Mutations in a designed binder for the FCP1 homology domain-containing protein of Burkholderiaceae

The target is the FCP1 homology domain-containing protein from Burkholderiaceae; the sequence used may be one domain of it.

Target sequence: MSKRTTIFLDIDGVLHPNSVGELEYGPNGPGVVGQGVCSLQTKLAERVSGKAVDIAIHSTWIYMFDLKRLQDEYLRELSAATKIYLTNRRIESRSLRITDYMRRHRLTLADVLILDDAPKEFASAPELLSRLVVCDPARGIDDPAILRQIDEFVS

Starting binder sequence: MKSLKEKEKLLDEFLFNFKDYLEFFIKNLEKKVRRFKEKVKKKIEEGGGSEEAKKEIKELLKKFLKKLFENFNKFFKYQEERFIAFMKKLK

Every structure and every binding effect described here is computed, not measured at the bench.

The first mutant carries Glu23Trp, in the binder's first helix. Glu23 packs against the target's Tyr63 and sits near Glu92, a residue of the same negative charge. Glu23Trp, within the binding region of the binder, is predicted to have a neutral influence on binding to the target. The incumbent, still the starting design, stays in place. The model does not settle on a placement for the mutant, so the contacts of Trp23 cannot be read. Removing a like-charge pair might have been expected to help, and nothing in the contacts explains why it makes no difference.

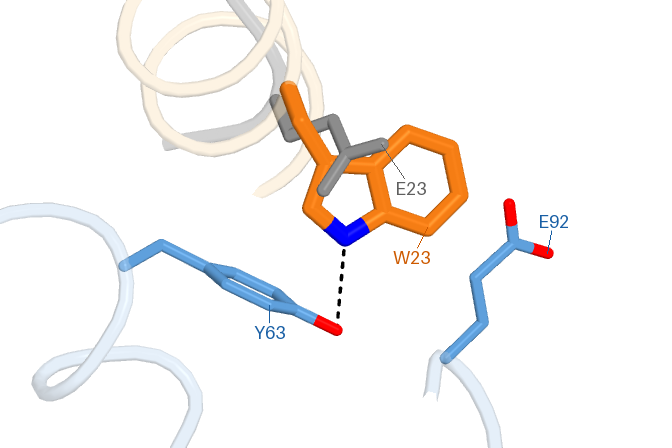
Close-up of Glu23Trp, with the old side chain in gray, the new one in orange, and the target's Tyr63 and Glu92 in blue. In every panel, a dashed line is a polar contact in that particular model; some don't hold up in repeat predictions, and the text doesn't count them.

The next mutant has Lys74Asn, in the binder's second helix. Lys74 packs against the target's Tyr25 and makes no other contact. After Lys74Asn, the binder is predicted to bind more tightly than the incumbent, and this mutant takes its place. Asn74 still packs on Tyr25, reaches Gly26 as well, and adds a hydrogen bond to the backbone of Tyr25. A plausible reason is that a short, polar amide suits this stretch of exposed backbone better than a long charged chain. The gain is not free of cost elsewhere: Asp20 loses its salt bridge with the target's Arg89, and Lys31 loses one with Asp12.

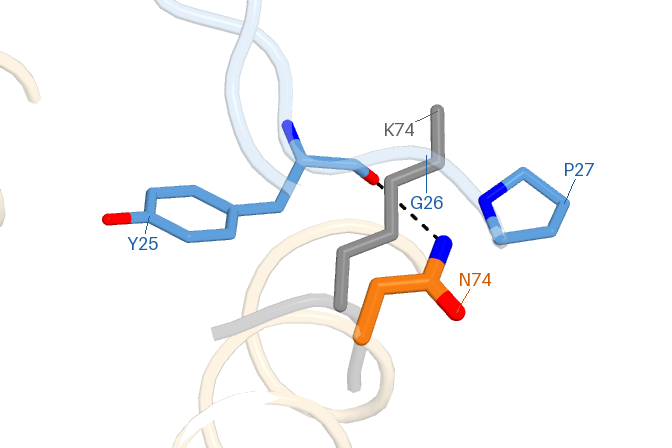
Close-up of Lys74Asn, with the old binder laid onto the new pose and the target's Tyr25, Gly26 and Pro27 drawn.

Arg35Tyr comes next, toward the end of the first helix. In the incumbent, Arg35 forms a salt bridge with the target's Glu22 and hydrogen bonds to the backbone of Ser19 and Gly21. Arg35Tyr binding outlook: likely negative, and by a wide margin, so the incumbent is kept. The modelled complex has no dependable arrangement from which to read new contacts. The likely reason is charge: tyrosine is neutral at this position and cannot replace the salt bridge with Glu22.

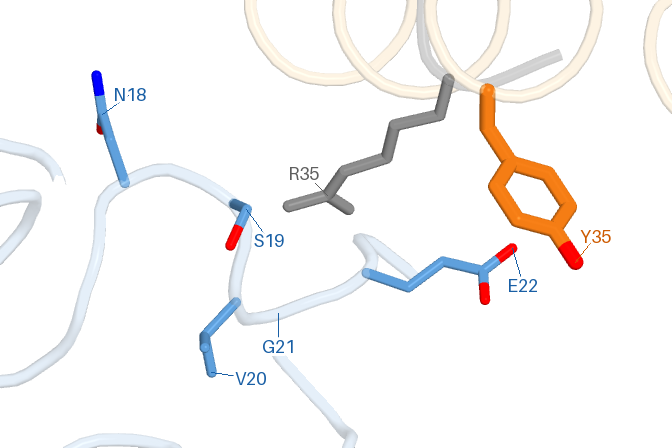
Close-up of Arg35Tyr, with the target's Asn18, Ser19, Val20, Gly21 and Glu22 drawn.

Two mutations then arrive together, Asn28Arg in the first helix and Asn71Asp in the second. Asn28 packs on the target's Leu23. Asn71 packs on Glu24, hydrogen bonds to it, and also hydrogen bonds to the backbone of Tyr25. Asn28Arg with Asn71Asp, within the binding region of the binder, is predicted to disfavor binding to the target, and the incumbent holds. Arg28 does find partners, a salt bridge with Asp12 and packing on Leu23 and Val32, but Asp71 keeps only a slight touch on Tyr25. One inference is that a negative side chain is poorly placed beside Glu24, though the pair alone cannot say which mutation does the harm.

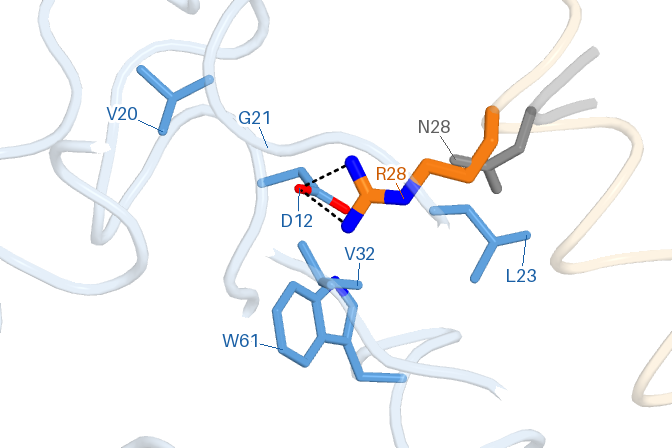
Close-up of Asn28Arg from the double mutant, with the target's Asp12, Val20, Gly21, Leu23, Val32 and Trp61 drawn.

Asn28Arg is also modelled by itself, with Asn71 left intact. The residue being replaced is the same Asn28, resting on the target's Leu23. After Asn28Arg, the binder likely binds much more loosely than the incumbent, which remains the design to beat. The prediction gives no reliable position for Arg28, so the salt bridge seen in the double mutant cannot be counted on here. Arginine at 28 is therefore unfavorable on its own in the model, but the contacts do not show why.

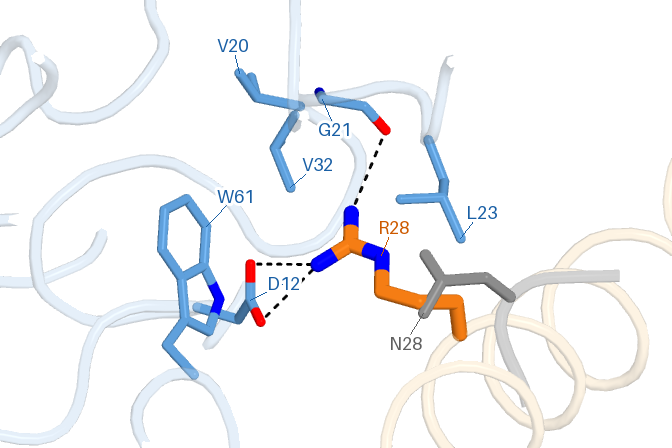
Close-up of Asn28Arg as a single mutation, with the target's Asp12, Val20, Gly21, Leu23, Val32 and Trp61 drawn.

The following mutant combines Tyr21His and Arg35Lys, both in the first helix. Tyr21 packs on the target's Met64, while Arg35 holds Glu22 by a salt bridge and hydrogen bonds to the backbone of Ser19 and Gly21. Tyr21His with Arg35Lys binding outlook: likely negative, so the incumbent stays. His21 still packs on Met64. Lys35 keeps the salt bridge and the bond to Ser19 but drops the one to Gly21, and Asn71 no longer packs on Glu24. These are small losses, and they neither fully explain the result nor show which mutation is responsible.

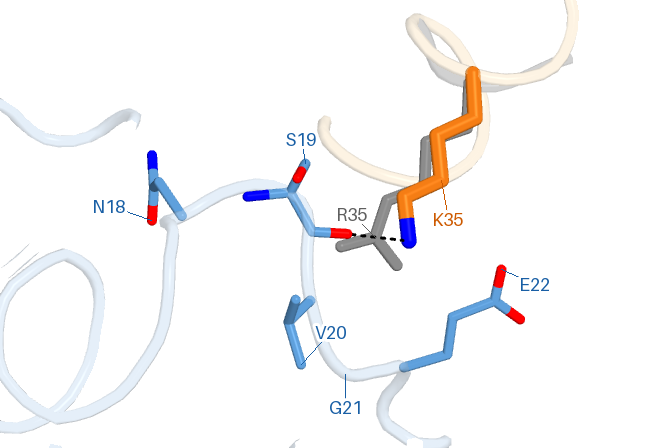
Close-up of Arg35Lys, with the target's Asn18, Ser19, Val20, Gly21 and Glu22 drawn.

Asn17Lys changes a first-helix residue at the edge of the contact area, where Asn17 only grazes the target's Arg89. Asn17Lys, within the binding region of the binder, is predicted to disfavor binding to the target strongly. The incumbent is unchanged. No trustworthy contacts can be assigned to Lys17. The probable problem is repulsion, since the mutation brings a positive charge toward a part of the target that already carries Arg89 and Arg90.

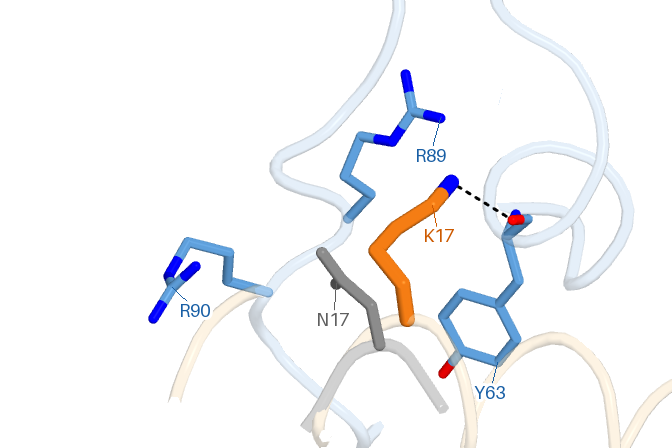
Close-up of Asn17Lys, with the target's Tyr63, Arg89 and Arg90 drawn.

Phe75Leu moves attention back to the second helix, where Phe75 packs on the target's Tyr25. After Phe75Leu, the binder likely binds far more loosely, and the incumbent is retained. Leu75 has no well-defined place in the model. Leucine is greasy too, so the likely loss is the flat aromatic ring that phenylalanine offers to Tyr25.

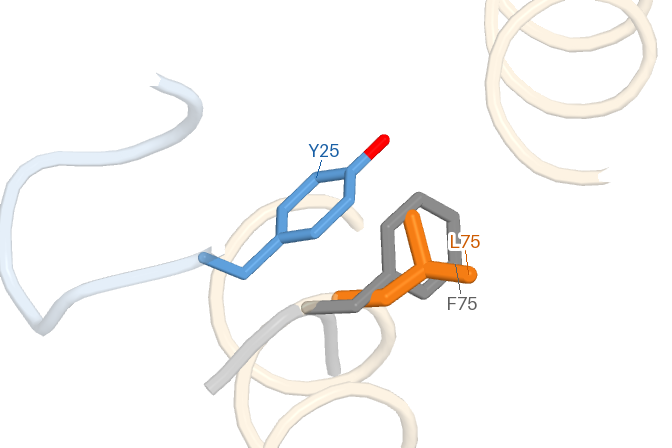
Close-up of Phe75Leu, with the target's Tyr25 drawn.

Next, Phe16Leu in the first helix is paired with Lys67Pro in the second. Phe16 packs on the target's Arg90 and Glu92, and Lys67 forms salt bridges with Glu22 and Glu24. Phe16Leu with Lys67Pro binding outlook: likely negative, and heavily so, leaving the incumbent where it was. Neither new side chain can be placed with confidence. Proline tends to break helices and also removes the positive charge at 67, which may account for much of the damage, but the share due to Leu16 is unknown.

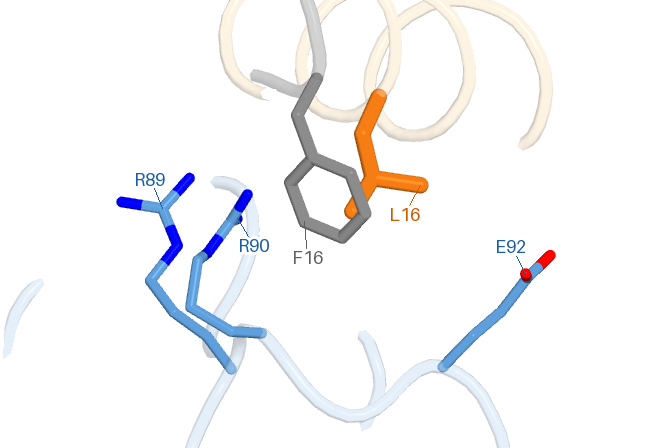
Close-up of Phe16Leu, with the target's Arg89, Arg90 and Glu92 drawn.

Phe16Arg and Arg35Tyr form the next pair, both in the first helix. Phe16 again packs on Arg90 and Glu92 of the target, and Arg35 again pairs with Glu22 and bonds to the backbone of Ser19 and Gly21. Phe16Arg with Arg35Tyr, within the binding region of the binder, is predicted to disfavor binding to the target by a large margin. The incumbent survives. The model offers no firm contacts for either residue. Arg35Tyr is already strongly unfavorable by itself, which fits this result and leaves the effect of Arg16 unresolved.

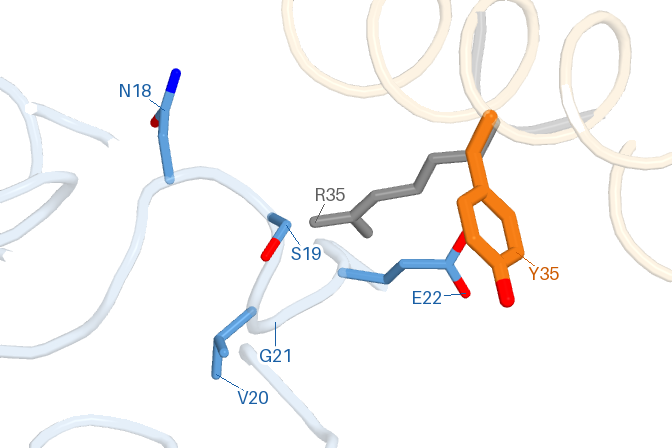
Close-up of Arg35Tyr, with the variant laid onto the earlier design's pose and the target's Asn18, Ser19, Val20, Gly21 and Glu22 drawn.

Phe75Met returns to the residue that packs on the target's Tyr25, this time with a long, flexible, sulfur-containing side chain. After Phe75Met, the binder likely binds much more loosely than the incumbent, which stays. Where Met75 would sit is left unclear. As with leucine, the side chain is hydrophobic but not aromatic, so the missing ring is again the simplest explanation.

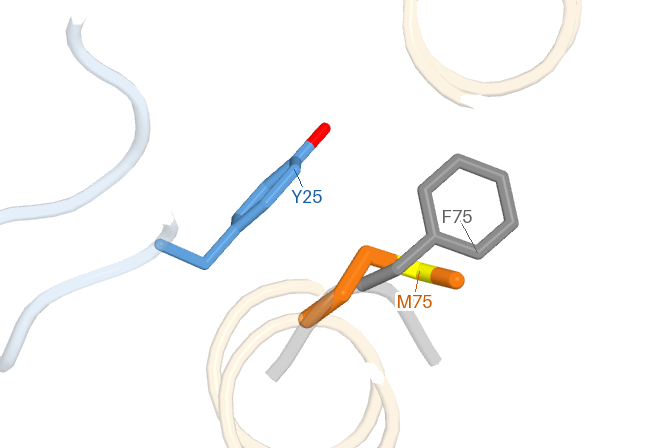
Close-up of Phe75Met, with the target's Tyr25 drawn.

Lys32Arg in the first helix is then combined with Glu70Ile in the second. Lys32 has a salt bridge with the target's Glu24 and a hydrogen bond to the backbone of Leu23; Glu70 has only a faint contact with Tyr25. Lys32Arg with Glu70Ile binding outlook: likely negative, again by a wide margin, and the incumbent continues. The model cannot fix the contacts of Arg32 or Ile70. Arginine preserves the positive charge at 32, so charge alone does not explain the drop, and the two mutations cannot be separated.

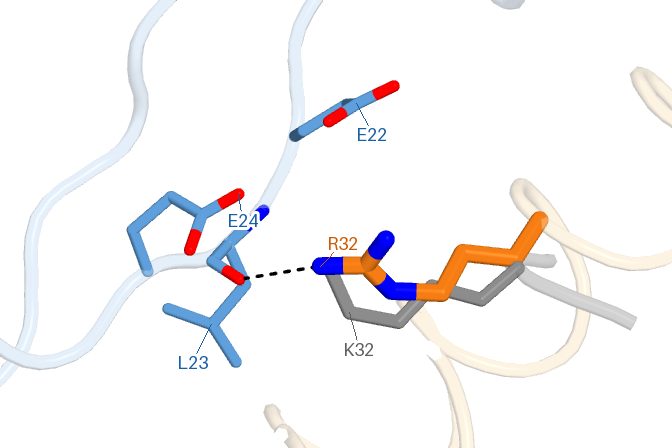
Close-up of Lys32Arg, with the target's Glu22, Leu23 and Glu24 drawn.

Phe75Val and Tyr78Leu together alter the aromatic face of the second helix. Phe75 packs on the target's Tyr25, and Tyr78 packs on Tyr25, Gly29 and Pro30. Phe75Val with Tyr78Leu, within the binding region of the binder, is predicted to disfavor binding to the target severely. The incumbent is not displaced. No settled contacts emerge for Val75 or Leu78. Losing two aromatic rings beside Tyr25 is a reasonable cause, although the contribution of Tyr78 is not isolated.

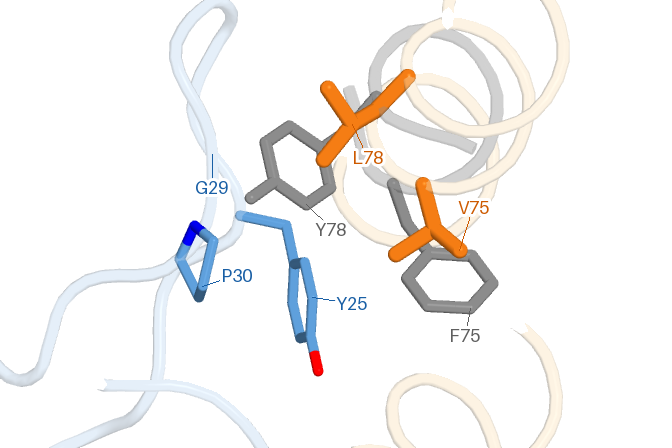
Close-up of Tyr78Leu and Phe75Val, with the target's Tyr25, Gly29 and Pro30 drawn.

Glu13Tyr and Phe24Trp come as a pair in the first helix. Glu13 packs on the target's Arg90 and forms a salt bridge with it, and Phe24 packs on Leu23 and Met64. After Glu13Tyr and Phe24Trp, the binder is predicted to bind more tightly, and the double mutant becomes the incumbent. Tyr13 gives up the salt bridge but still packs on Arg90. Trp24 keeps both of its predecessor's contacts and adds Trp61. The larger aromatic surface at 24 probably suits this hydrophobic patch, though the pair does not reveal how the gain divides.

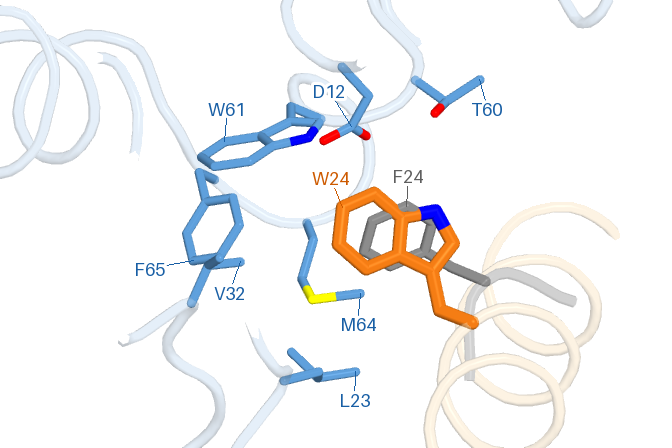
Close-up of Phe24Trp, with the target's Asp12, Leu23, Val32, Thr60, Trp61, Met64 and Phe65 drawn.

Tyr21His now reappears, joined by Lys27Glu, both in the first helix. Tyr21 packs on the target's Met64, and Lys27 has no steady contact with the target. Tyr21His with Lys27Glu binding outlook: likely positive, and this mutant replaces the incumbent. His21 still packs on Met64 and gains a hydrogen bond to the backbone of Tyr63, while Glu27 remains without a steady contact. The extra polar contact by histidine may help, but the role of Glu27 is not explained by anything it touches.

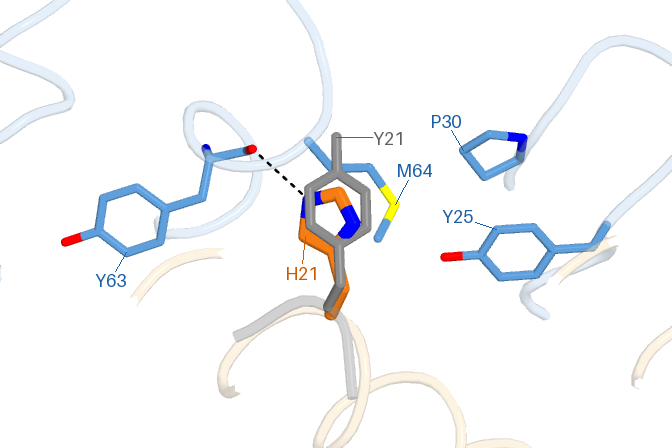
Close-up of Tyr21His, with the target's Tyr25, Pro30, Tyr63 and Met64 drawn.

This last mutant is the best design overall, and it is predicted to bind far better than the starting one. It carries Glu13Tyr, Tyr21His, Phe24Trp, Lys27Glu and Lys74Asn.

Final binder sequence: MKSLKEKEKLLDYFLFNFKDHLEWFIENLEKKVRRFKEKVKKKIEEGGGSEEAKKEIKELLKKFLKKLFENFNNFFKYQEERFIAFMKKLK

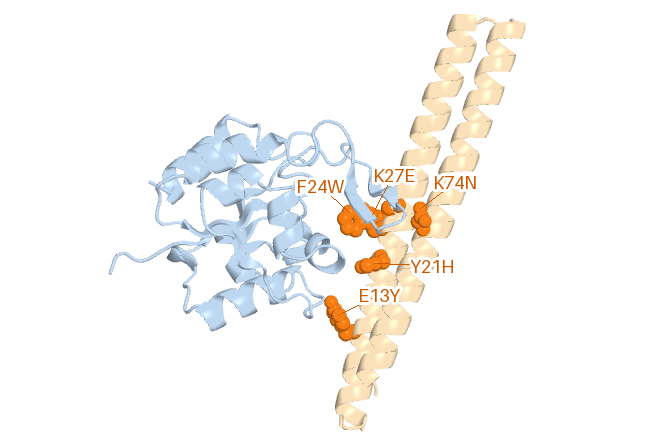
The whole final complex, with the target in pale blue, the binder in pale orange, and the side chains that differ from the start shown as orange spheres.

Taken together, the predictions favor a binder that offers this target aromatic rings, well-placed positive charges and a few short polar side chains. On the second helix, position 75 calls for phenylalanine against the target's Tyr25: leucine and methionine are each strongly disfavored there alone, and so is valine alongside a change at 78. Tyr78 covers Tyr25, Gly29 and Pro30 and is best kept, with less certainty. Asn74 suits the backbone at Tyr25, and Asn71 bonds to Glu24 and the Tyr25 backbone, where an acid looks risky.

On the first helix, position 24 favors a broad aromatic, with tryptophan reaching Leu23, Val32, Trp61, Met64 and Phe65 in the final model. Position 35 needs a positive charge for Glu22. Arginine is the safer choice, since tyrosine is strongly disfavored alone and lysine was seen only in a weaker pair. Lys32 and Lys67 also serve the acidic pair Glu22 and Glu24, but their replacements were never tested singly. Position 28 favors a small polar residue over arginine, and position 17 should not carry lysine near Arg89 and Arg90. Tyr13 and His21 are accepted in the best design, each with a partner mutation that shares the credit, while position 23 appears tolerant.